# Designing a minibinder for an AbiEi family antitoxin

The target is a protein from Pseudomonadota that contains an antitoxin domain of the AbiEi family, part of a type IV toxin-antitoxin system.

Target sequence: MSTAVDRHLRELVKDGRVKKLAQGMYYVPRVSSHGPVPPEDAEVVGSFLRDTEFLVFSPSAYNAVGLGTTQLYNCTLVYNHKRHGVFKLGNRQFDFRVKPRFPKKLTPEFLFVDLLNNLEQLAEDRDAVLRRAQTKLPSFDPGRLKRALSKFGSVATRKRTNGWLNV

The site spans the target's N-terminal helix, an exposed strand and a second helix, with the loops between them. The 85-residue starting binder pairs one of its strands with the target's and lays its own second helix against the N-terminal one.

Starting binder: EDFEPLRLEIQLALGSFIYLYQESPLHILINIYEADPAERRRRRRRRSDEEEEEEEEEAGALVAEIIEEVIKDGLESARARYPNQ

Structure prediction before any mutation:
Amino acid sequence: MSTAVDRHLRELVKDGRVKKLAQGMYYVPRVSSHGPVPPEDAEVVGSFLRDTEFLVFSPSAYNAVGLGTTQLYNCTLVYNHKRHGVFKLGNRQFDFRVKPRFPKKLTPEFLFVDLLNNLEQLAEDRDAVLRRAQTKLPSFDPGRLKRALSKFGSVATRKRTNGWLNV
Amino acid sequence: EDFEPLRLEIQLALGSFIYLYQESPLHILINIYEADPAERRRRRRRRSDEEEEEEEEEAGALVAEIIEEVIKDGLESARARYPNQ
């Protein structure tokens, strides 16, 4: 809170020696031939949470597993254990969601399951998404996908996919 | 691609606020947060407005000095000069 501290920080920001990410969050930029380099999403998120356990990704990541979306999303997702809500940090918006479990890094199987978990939140035709998911199903390792469904699938997702992997 | 652990840090408790300076792979990150709102209320009750204002100005000057040191000589140098309290 300190008004004097805020004043000193505003002076440093005005001088360009410190950049502001959010209230109470700043960074010291590194100067390059192409101007200051902002911190990466993982650095910003880790600083905001004061935690190393989180998973940061854009919904566009679903395209990498062939499940593709036709829409641009302007929020980066952050699964974590501490904060919930949409926050603007620097020039980027982050959608923080508290989850009991998530992997340390993205996997195709997690993305498949997570897409289905988030089906209602996507600006996509649900039936089209489900058809693409079933078409791409053979490209996934069945054992790993079953485990991902069990670990990370919502009740609705597990119910919807019941019987998809009975072979 | 994965988030790497923080390498060095300085933590200062000035009044009821925590001022955390952390080195990341490419940057020095600064976090300011209220550690104990009840402690801030207790300090206000025990001090005059002049004493509170003076402490805030000293905290602001110290924070700026640490940031200047970090810019000039890096976090390791600042950590040696401004140890955690």

All structures and effects described here are computed predictions of the interface, not measurements. Every substitution is in the binder, and each design is compared with its parent, the best design up to that point.

## The binder's second helix and its surroundings

What do Arg40→Lys and Glu68→Pro do together?

Result: They are predicted to weaken binding greatly, and no reliable complex emerges. Arg40 only grazes target Met1, but Glu68 forms a salt bridge with target Arg17. Proline removes that charge and tends to disrupt helices, making it the likelier cause.

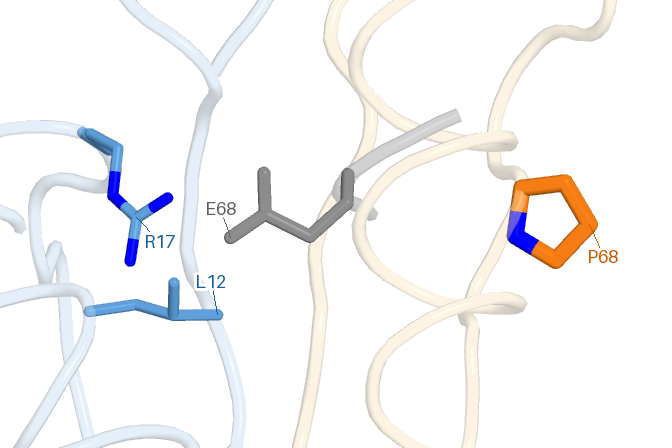
Glu68→Pro laid onto the parent's pose near target Leu12 and Arg17, with the old side chain gray, the new one orange and target residues blue. Throughout, dashed lines are the polar contacts of just the one model drawn; the text goes by what most predictions agree on, which may be fewer bonds.

How does the binder fare with Ile28→Ala and Ala64→Tyr?

Result: It is predicted to bind far worse, with no dependable pose. Loop residue Ile28 packs against target Val28 and shares a backbone hydrogen bond with it, while Ala64 rests on target His8. Alanine may give up too much packing, or tyrosine may fit poorly.

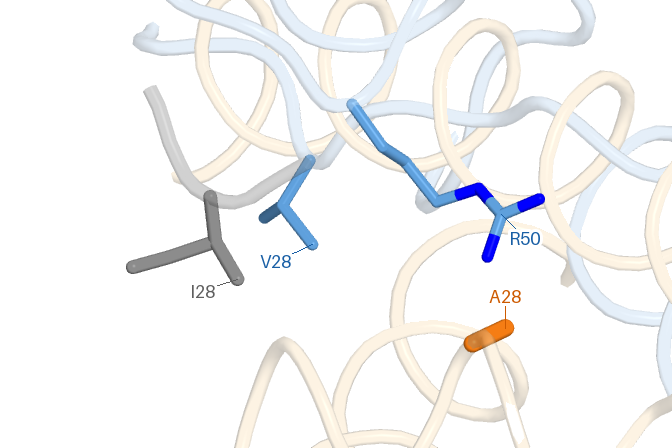
Ile28→Ala overlaid on the parent's pose, with target Val28 and Arg50.

What about Glu56→Asp with Ala64→Arg?

Result: This pair is predicted to strengthen binding, and the design becomes the parent. Glu56 simply leaned on target Ser2; the shorter Asp56 hydrogen-bonds to it and to the backbone of target Thr3 and Ala4. A carboxylate suits a helix's first turn, where backbone NH groups lack partners.

Arg64 adds a salt bridge to target Glu11, packing on target Leu12 and a hydrogen bond to target His8, while binder Glu57 loses its own bond to that histidine. The gains apparently outweigh having Arg64 near the like charge of target Arg17, though neither substitution can be credited alone.

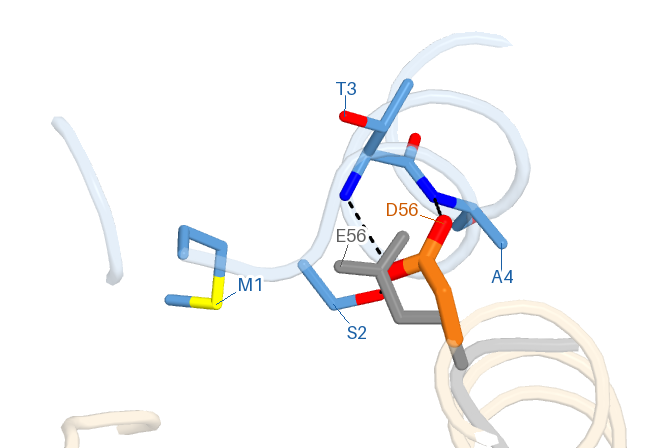
Glu56→Asp beside target Met1, Ser2, Thr3 and Ala4.

What follows from Asp56→Tyr and Glu68→Gln?

Result: The combination is predicted to be severely damaging, leaving the pose uncertain. Tyrosine probably cannot cap the target helix as aspartate does, and neutral glutamine cannot form a salt bridge with target Arg17.

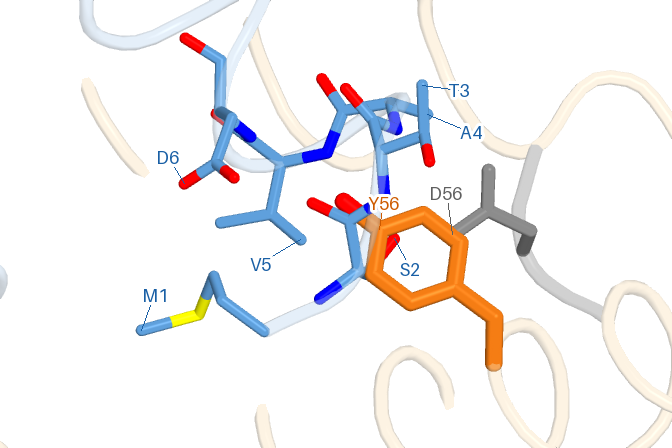
Asp56→Tyr superimposed on the parent's pose, near target residues Met1 to Asp6.

How do Phe17→Val and Ala61→Phe affect the complex?

Result: They are predicted to destabilize it sharply, and the binder cannot be placed with confidence. Phe17, in a strand, packs against target Met1, while helical Ala61 just brushes target His8. Lost packing or new crowding could be responsible, but these sparse contacts do not settle it.

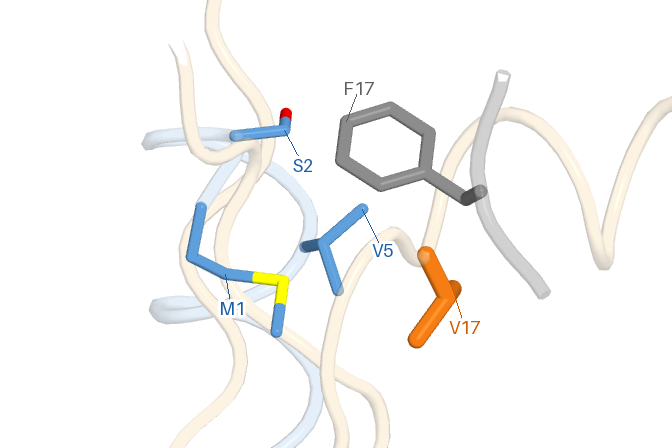
Phe17→Val laid onto the parent's pose, with target Met1, Ser2 and Val5.

What happens with Ile28→Trp and Asp56→His?

Result: Much weaker binding is predicted, without a trustworthy pose. Tryptophan may be too bulky for isoleucine's spot against target Val28, and histidine removes the negative charge at the start of the target helix.

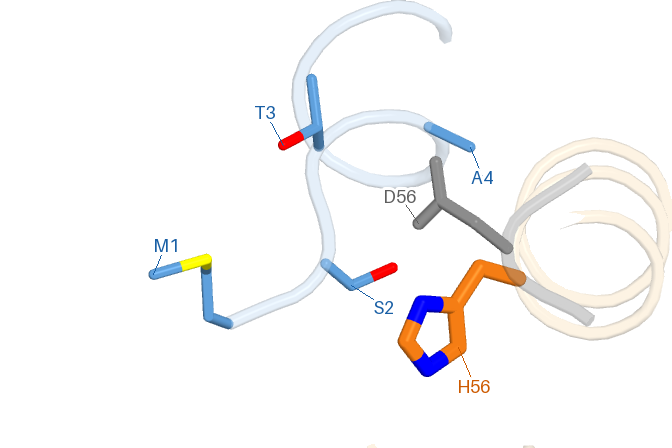
Asp56→His near target Ser2, Thr3 and Ala4.

What is the effect of Glu34→Asp plus Glu68→Tyr?

Result: The design is predicted to bind much worse and has no convincing pose. Glu34, in the pairing strand, makes no lasting target contact, so suspicion falls on losing the salt bridge between Glu68 and target Arg17.

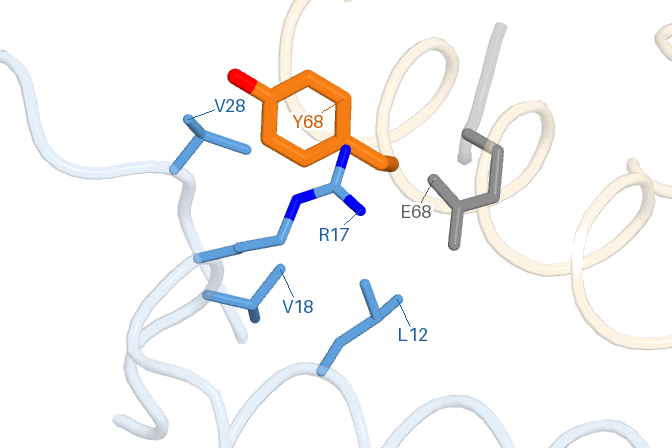
Glu68→Tyr with target Leu12, Arg17, Val18 and Val28.

What if the charges are reversed by Arg64→Asp and Glu68→Lys?

Result: This is predicted to be highly damaging, and no clear binding mode remains. Both positions held salt bridges. In the parent's arrangement, Asp64 would face target Glu11 and Lys68 would face target Arg17, probably turning attraction into repulsion.

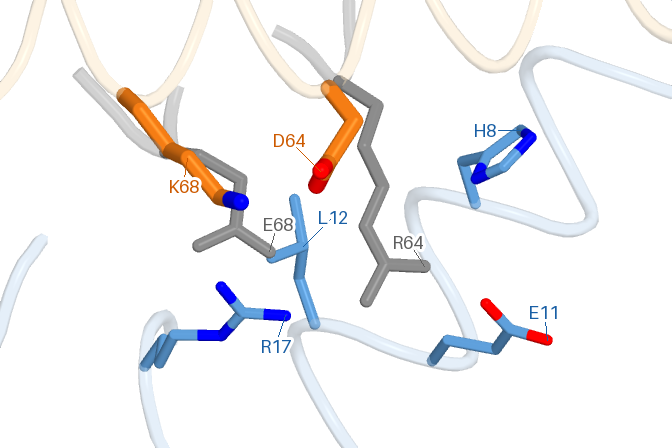
Arg64→Asp and Glu68→Lys with target His8, Glu11, Leu12 and Arg17.

## The binder's loop, pairing strand and neighboring helix

How do Leu26→Gln and Ile71→Tyr compare with the parent?

Result: They are predicted to be tolerated, with little net change, and the parent stays. Gln26, in the loop, lacks Leu26's backbone hydrogen bond to target Arg30 and only skims the surface. Helical Tyr71 keeps contact with target Arg17 but loses target Val28. Added packing of Glu68 on target Arg17 may offset these losses and looser contact with the target's N-terminus.

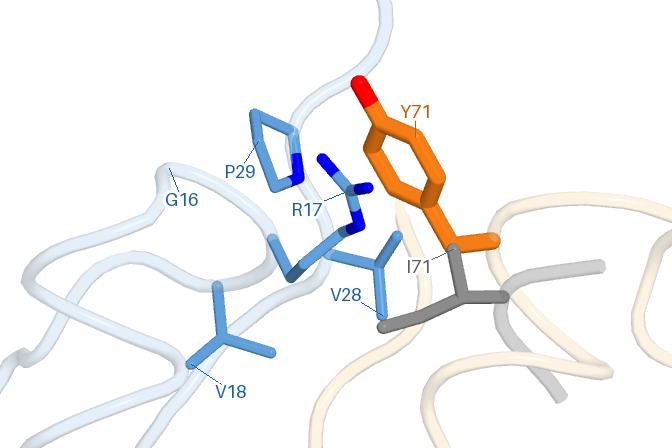
Ile71→Tyr near target Arg17, Val18 and Val28.

And Leu26→Phe with Glu68→Lys?

Result: These are predicted to weaken binding drastically, with no credible pose. The effect of phenylalanine beside target Arg30 is unknown, because lysine again sets a positive charge against target Arg17, which might suffice alone.

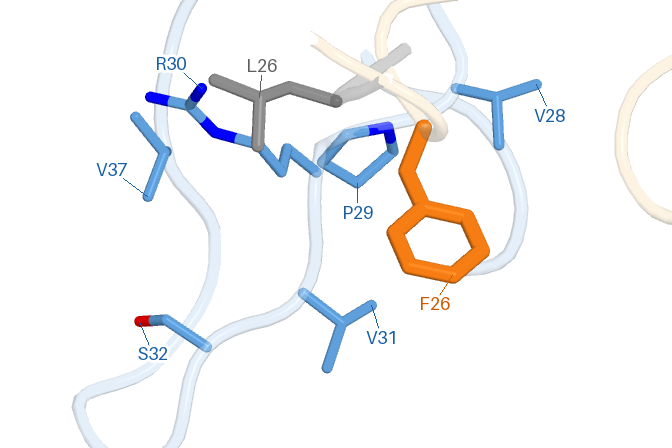
Leu26→Phe near target Val28, Pro29, Arg30 and Val37.

What comes of Leu29→Asn and Asp56→Leu?

Result: The complex is predicted to be strongly destabilized, its geometry unresolved. Leu29, in the pairing strand, packs on target Pro39 and Glu43, where polar asparagine probably fits less well. Leucine at 56, meanwhile, has no side-chain oxygen to accept the target helix's hydrogen bonds.

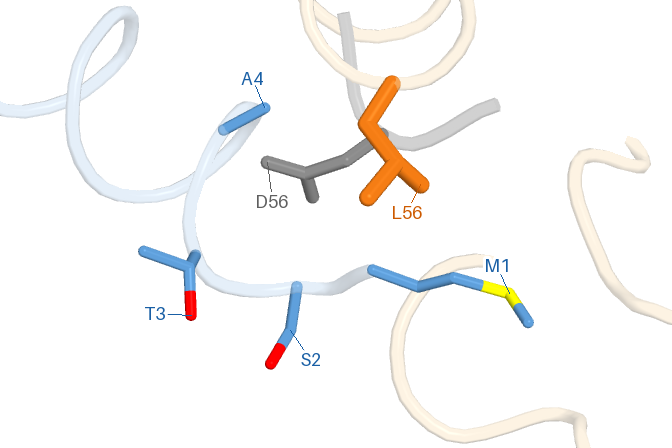
Asp56→Leu beside target Met1, Ser2, Thr3 and Ala4.

Do Asn31→His and Ala61→Leu make a difference?

Result: Binding is predicted to stay about the same, so neither is kept. His31 preserves the strand's hydrogen bonds to target Ser47 and adds packing on target Met25, Phe48 and Arg50. Leu61, like alanine, hardly reaches target His8. Binder His27 gains a hydrogen bond to target Glu43 but loses packing on target Tyr27. Extra contacts need not add up to an advantage.

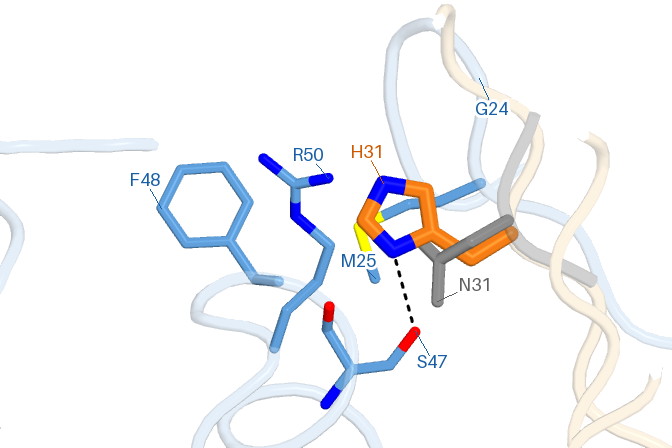
Asn31→His with target Met25, Ser47, Phe48 and Arg50.

How does the loop respond to Ser24→Asn and Ile28→Pro?

Result: The binder is predicted to bind far more weakly and finds no well-defined pose. Ser24 has only glancing contact with target Arg30 and Glu43 in this parent. Proline at 28 seems the larger disturbance, since it alters the packing on target Val28 and has no backbone NH for strand pairing.

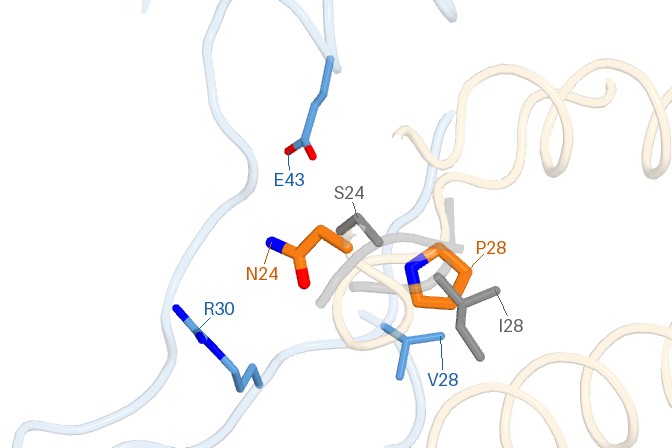
Ile28→Pro and Ser24→Asn near target Val28, Arg30 and Glu43.

Where do Leu26→Asp and Leu29→Phe lead?

Result: Together they are predicted to be advantageous, and this design becomes the parent. Asp26 trades a backbone hydrogen bond for a salt bridge with target Arg30. Phe29 keeps leucine's contacts and extends to target Leu21, Tyr27, Val44 and Ser47, suggesting a largely hydrophobic pocket that leucine underfilled.

Elsewhere, binder Tyr21 gains packing on target Ser47 and binder Ile32 on target Val5, while Phe17 leaves target Met1. Either substitution, or both, could supply the benefit.

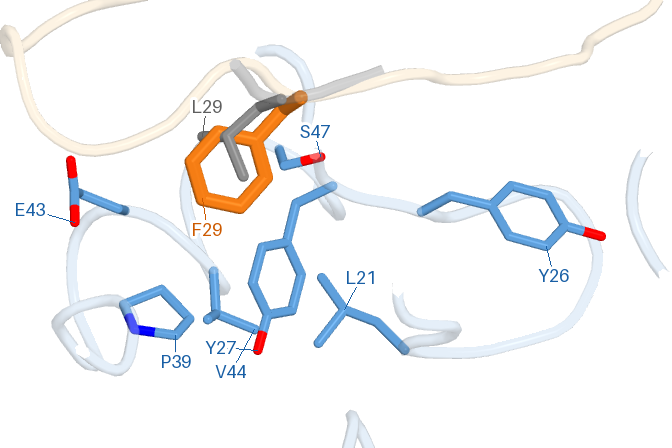
Leu29→Phe among target Leu21, Tyr27, Pro39, Glu43, Val44 and Ser47.

What changes with Pro25→Glu and Ile71→Tyr?

Result: The design is predicted to bind worse. Tyr71 again loses target Val28, and the Tyr21 and Ile32 contacts just gained disappear, although the binder's N-terminal residues pick up others. Since Tyr71 was tolerated in an earlier pairing, Glu25 may be responsible: it removes a loop-stiffening proline and lies near the like charge of target Glu43.

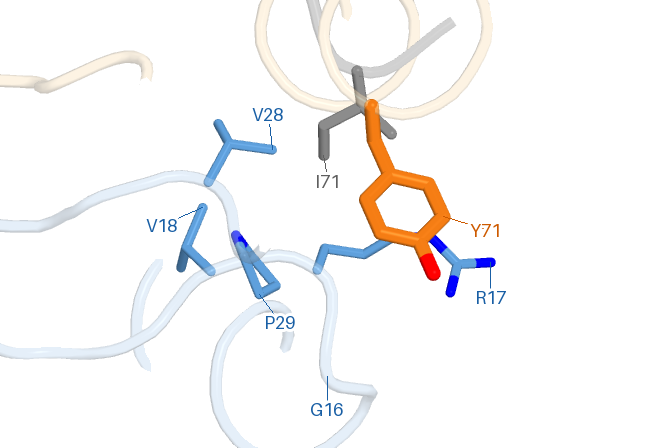
Ile71→Tyr beside target Arg17, Val18, Val28 and Pro29.

How does the strand take Ile30→Asn and Asn31→Tyr?

Result: These are predicted to be very damaging, and the binder's placement becomes unreliable. Ile30 packs on target Tyr26 and pairs with its backbone; asparagine is less hydrophobic and less suited to strands. Tyrosine at 31 may be too large to bond with target Ser47 as asparagine and histidine do.

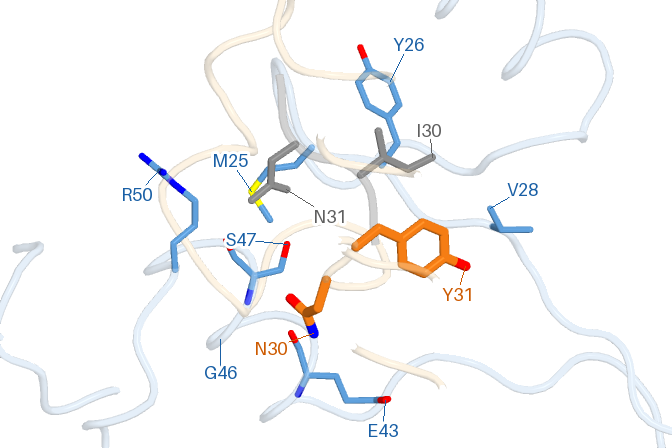
Ile30→Asn and Asn31→Tyr overlaid on the parent's pose, with target Tyr26, Ser47 and Arg50.

What do Glu23→Ser and Ile67→Leu bring?

Result: The binder is predicted to bind more tightly, and both are kept. Loop residue Glu23 had no consistent contact, and Ser23 only grazes target Glu43; helical Leu67 packs on target Leu12, just as isoleucine did. These contacts explain little. Removing a negative charge near target Glu43 may help, as may leucine's preference for helices. Binder His27 also gains a hydrogen bond to target Glu43 and packing on target Pro29.

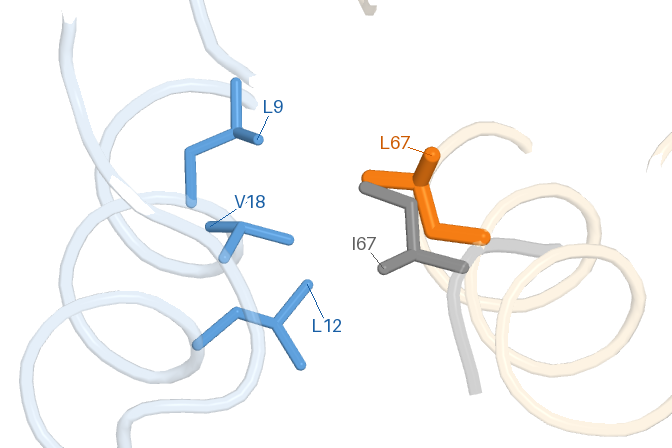
Ile67→Leu with target Leu9, Leu12 and Val18.

## The whole interface

That design is the best overall, with a confidently modelled interface and far better predicted binding than the start. It carries Glu23→Ser, Leu26→Asp, Leu29→Phe, Glu56→Asp, Ala64→Arg and Ile67→Leu.

Final binder: EDFEPLRLEIQLALGSFIYLYQSSPDHIFINIYEADPAERRRRRRRRSDEEEEEEDEEAGALVREILEEVIKDGLESARARYPNQ

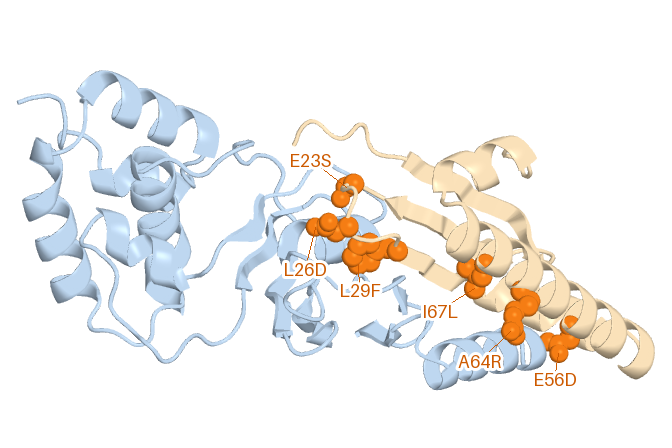
The final complex, with the target pale blue, the binder pale orange and side chains that differ from the start as orange spheres.

## What this target wants

Substitutions always came in pairs, so preferences at single positions are inferences.

Along the strand, the predictions favor backbone pairing from binder Ile28, Ile30 and Ile32 to target Val28, Tyr26 and Gly24. They favor a large hydrophobic side chain such as phenylalanine at binder position 29, and asparagine or histidine at 31 for target Ser47. In the loop, aspartate at 26 complements target Arg30, and His27 reaches target Glu43.

Along the binder's helix, they favor aspartate at 56 to cap the target's N-terminal helix, arginine at 64 for target Glu11, and glutamate at 68 for target Arg17. Aliphatic side chains at 67 and 71 cover target Leu12 and Val28.

Above all, they argue against removing the acids at 56 and 68 or replacing Ile28, since every such design is predicted to bind far worse. Asparagine at 29 or 30, and like charges facing each other across the interface, also look best avoided.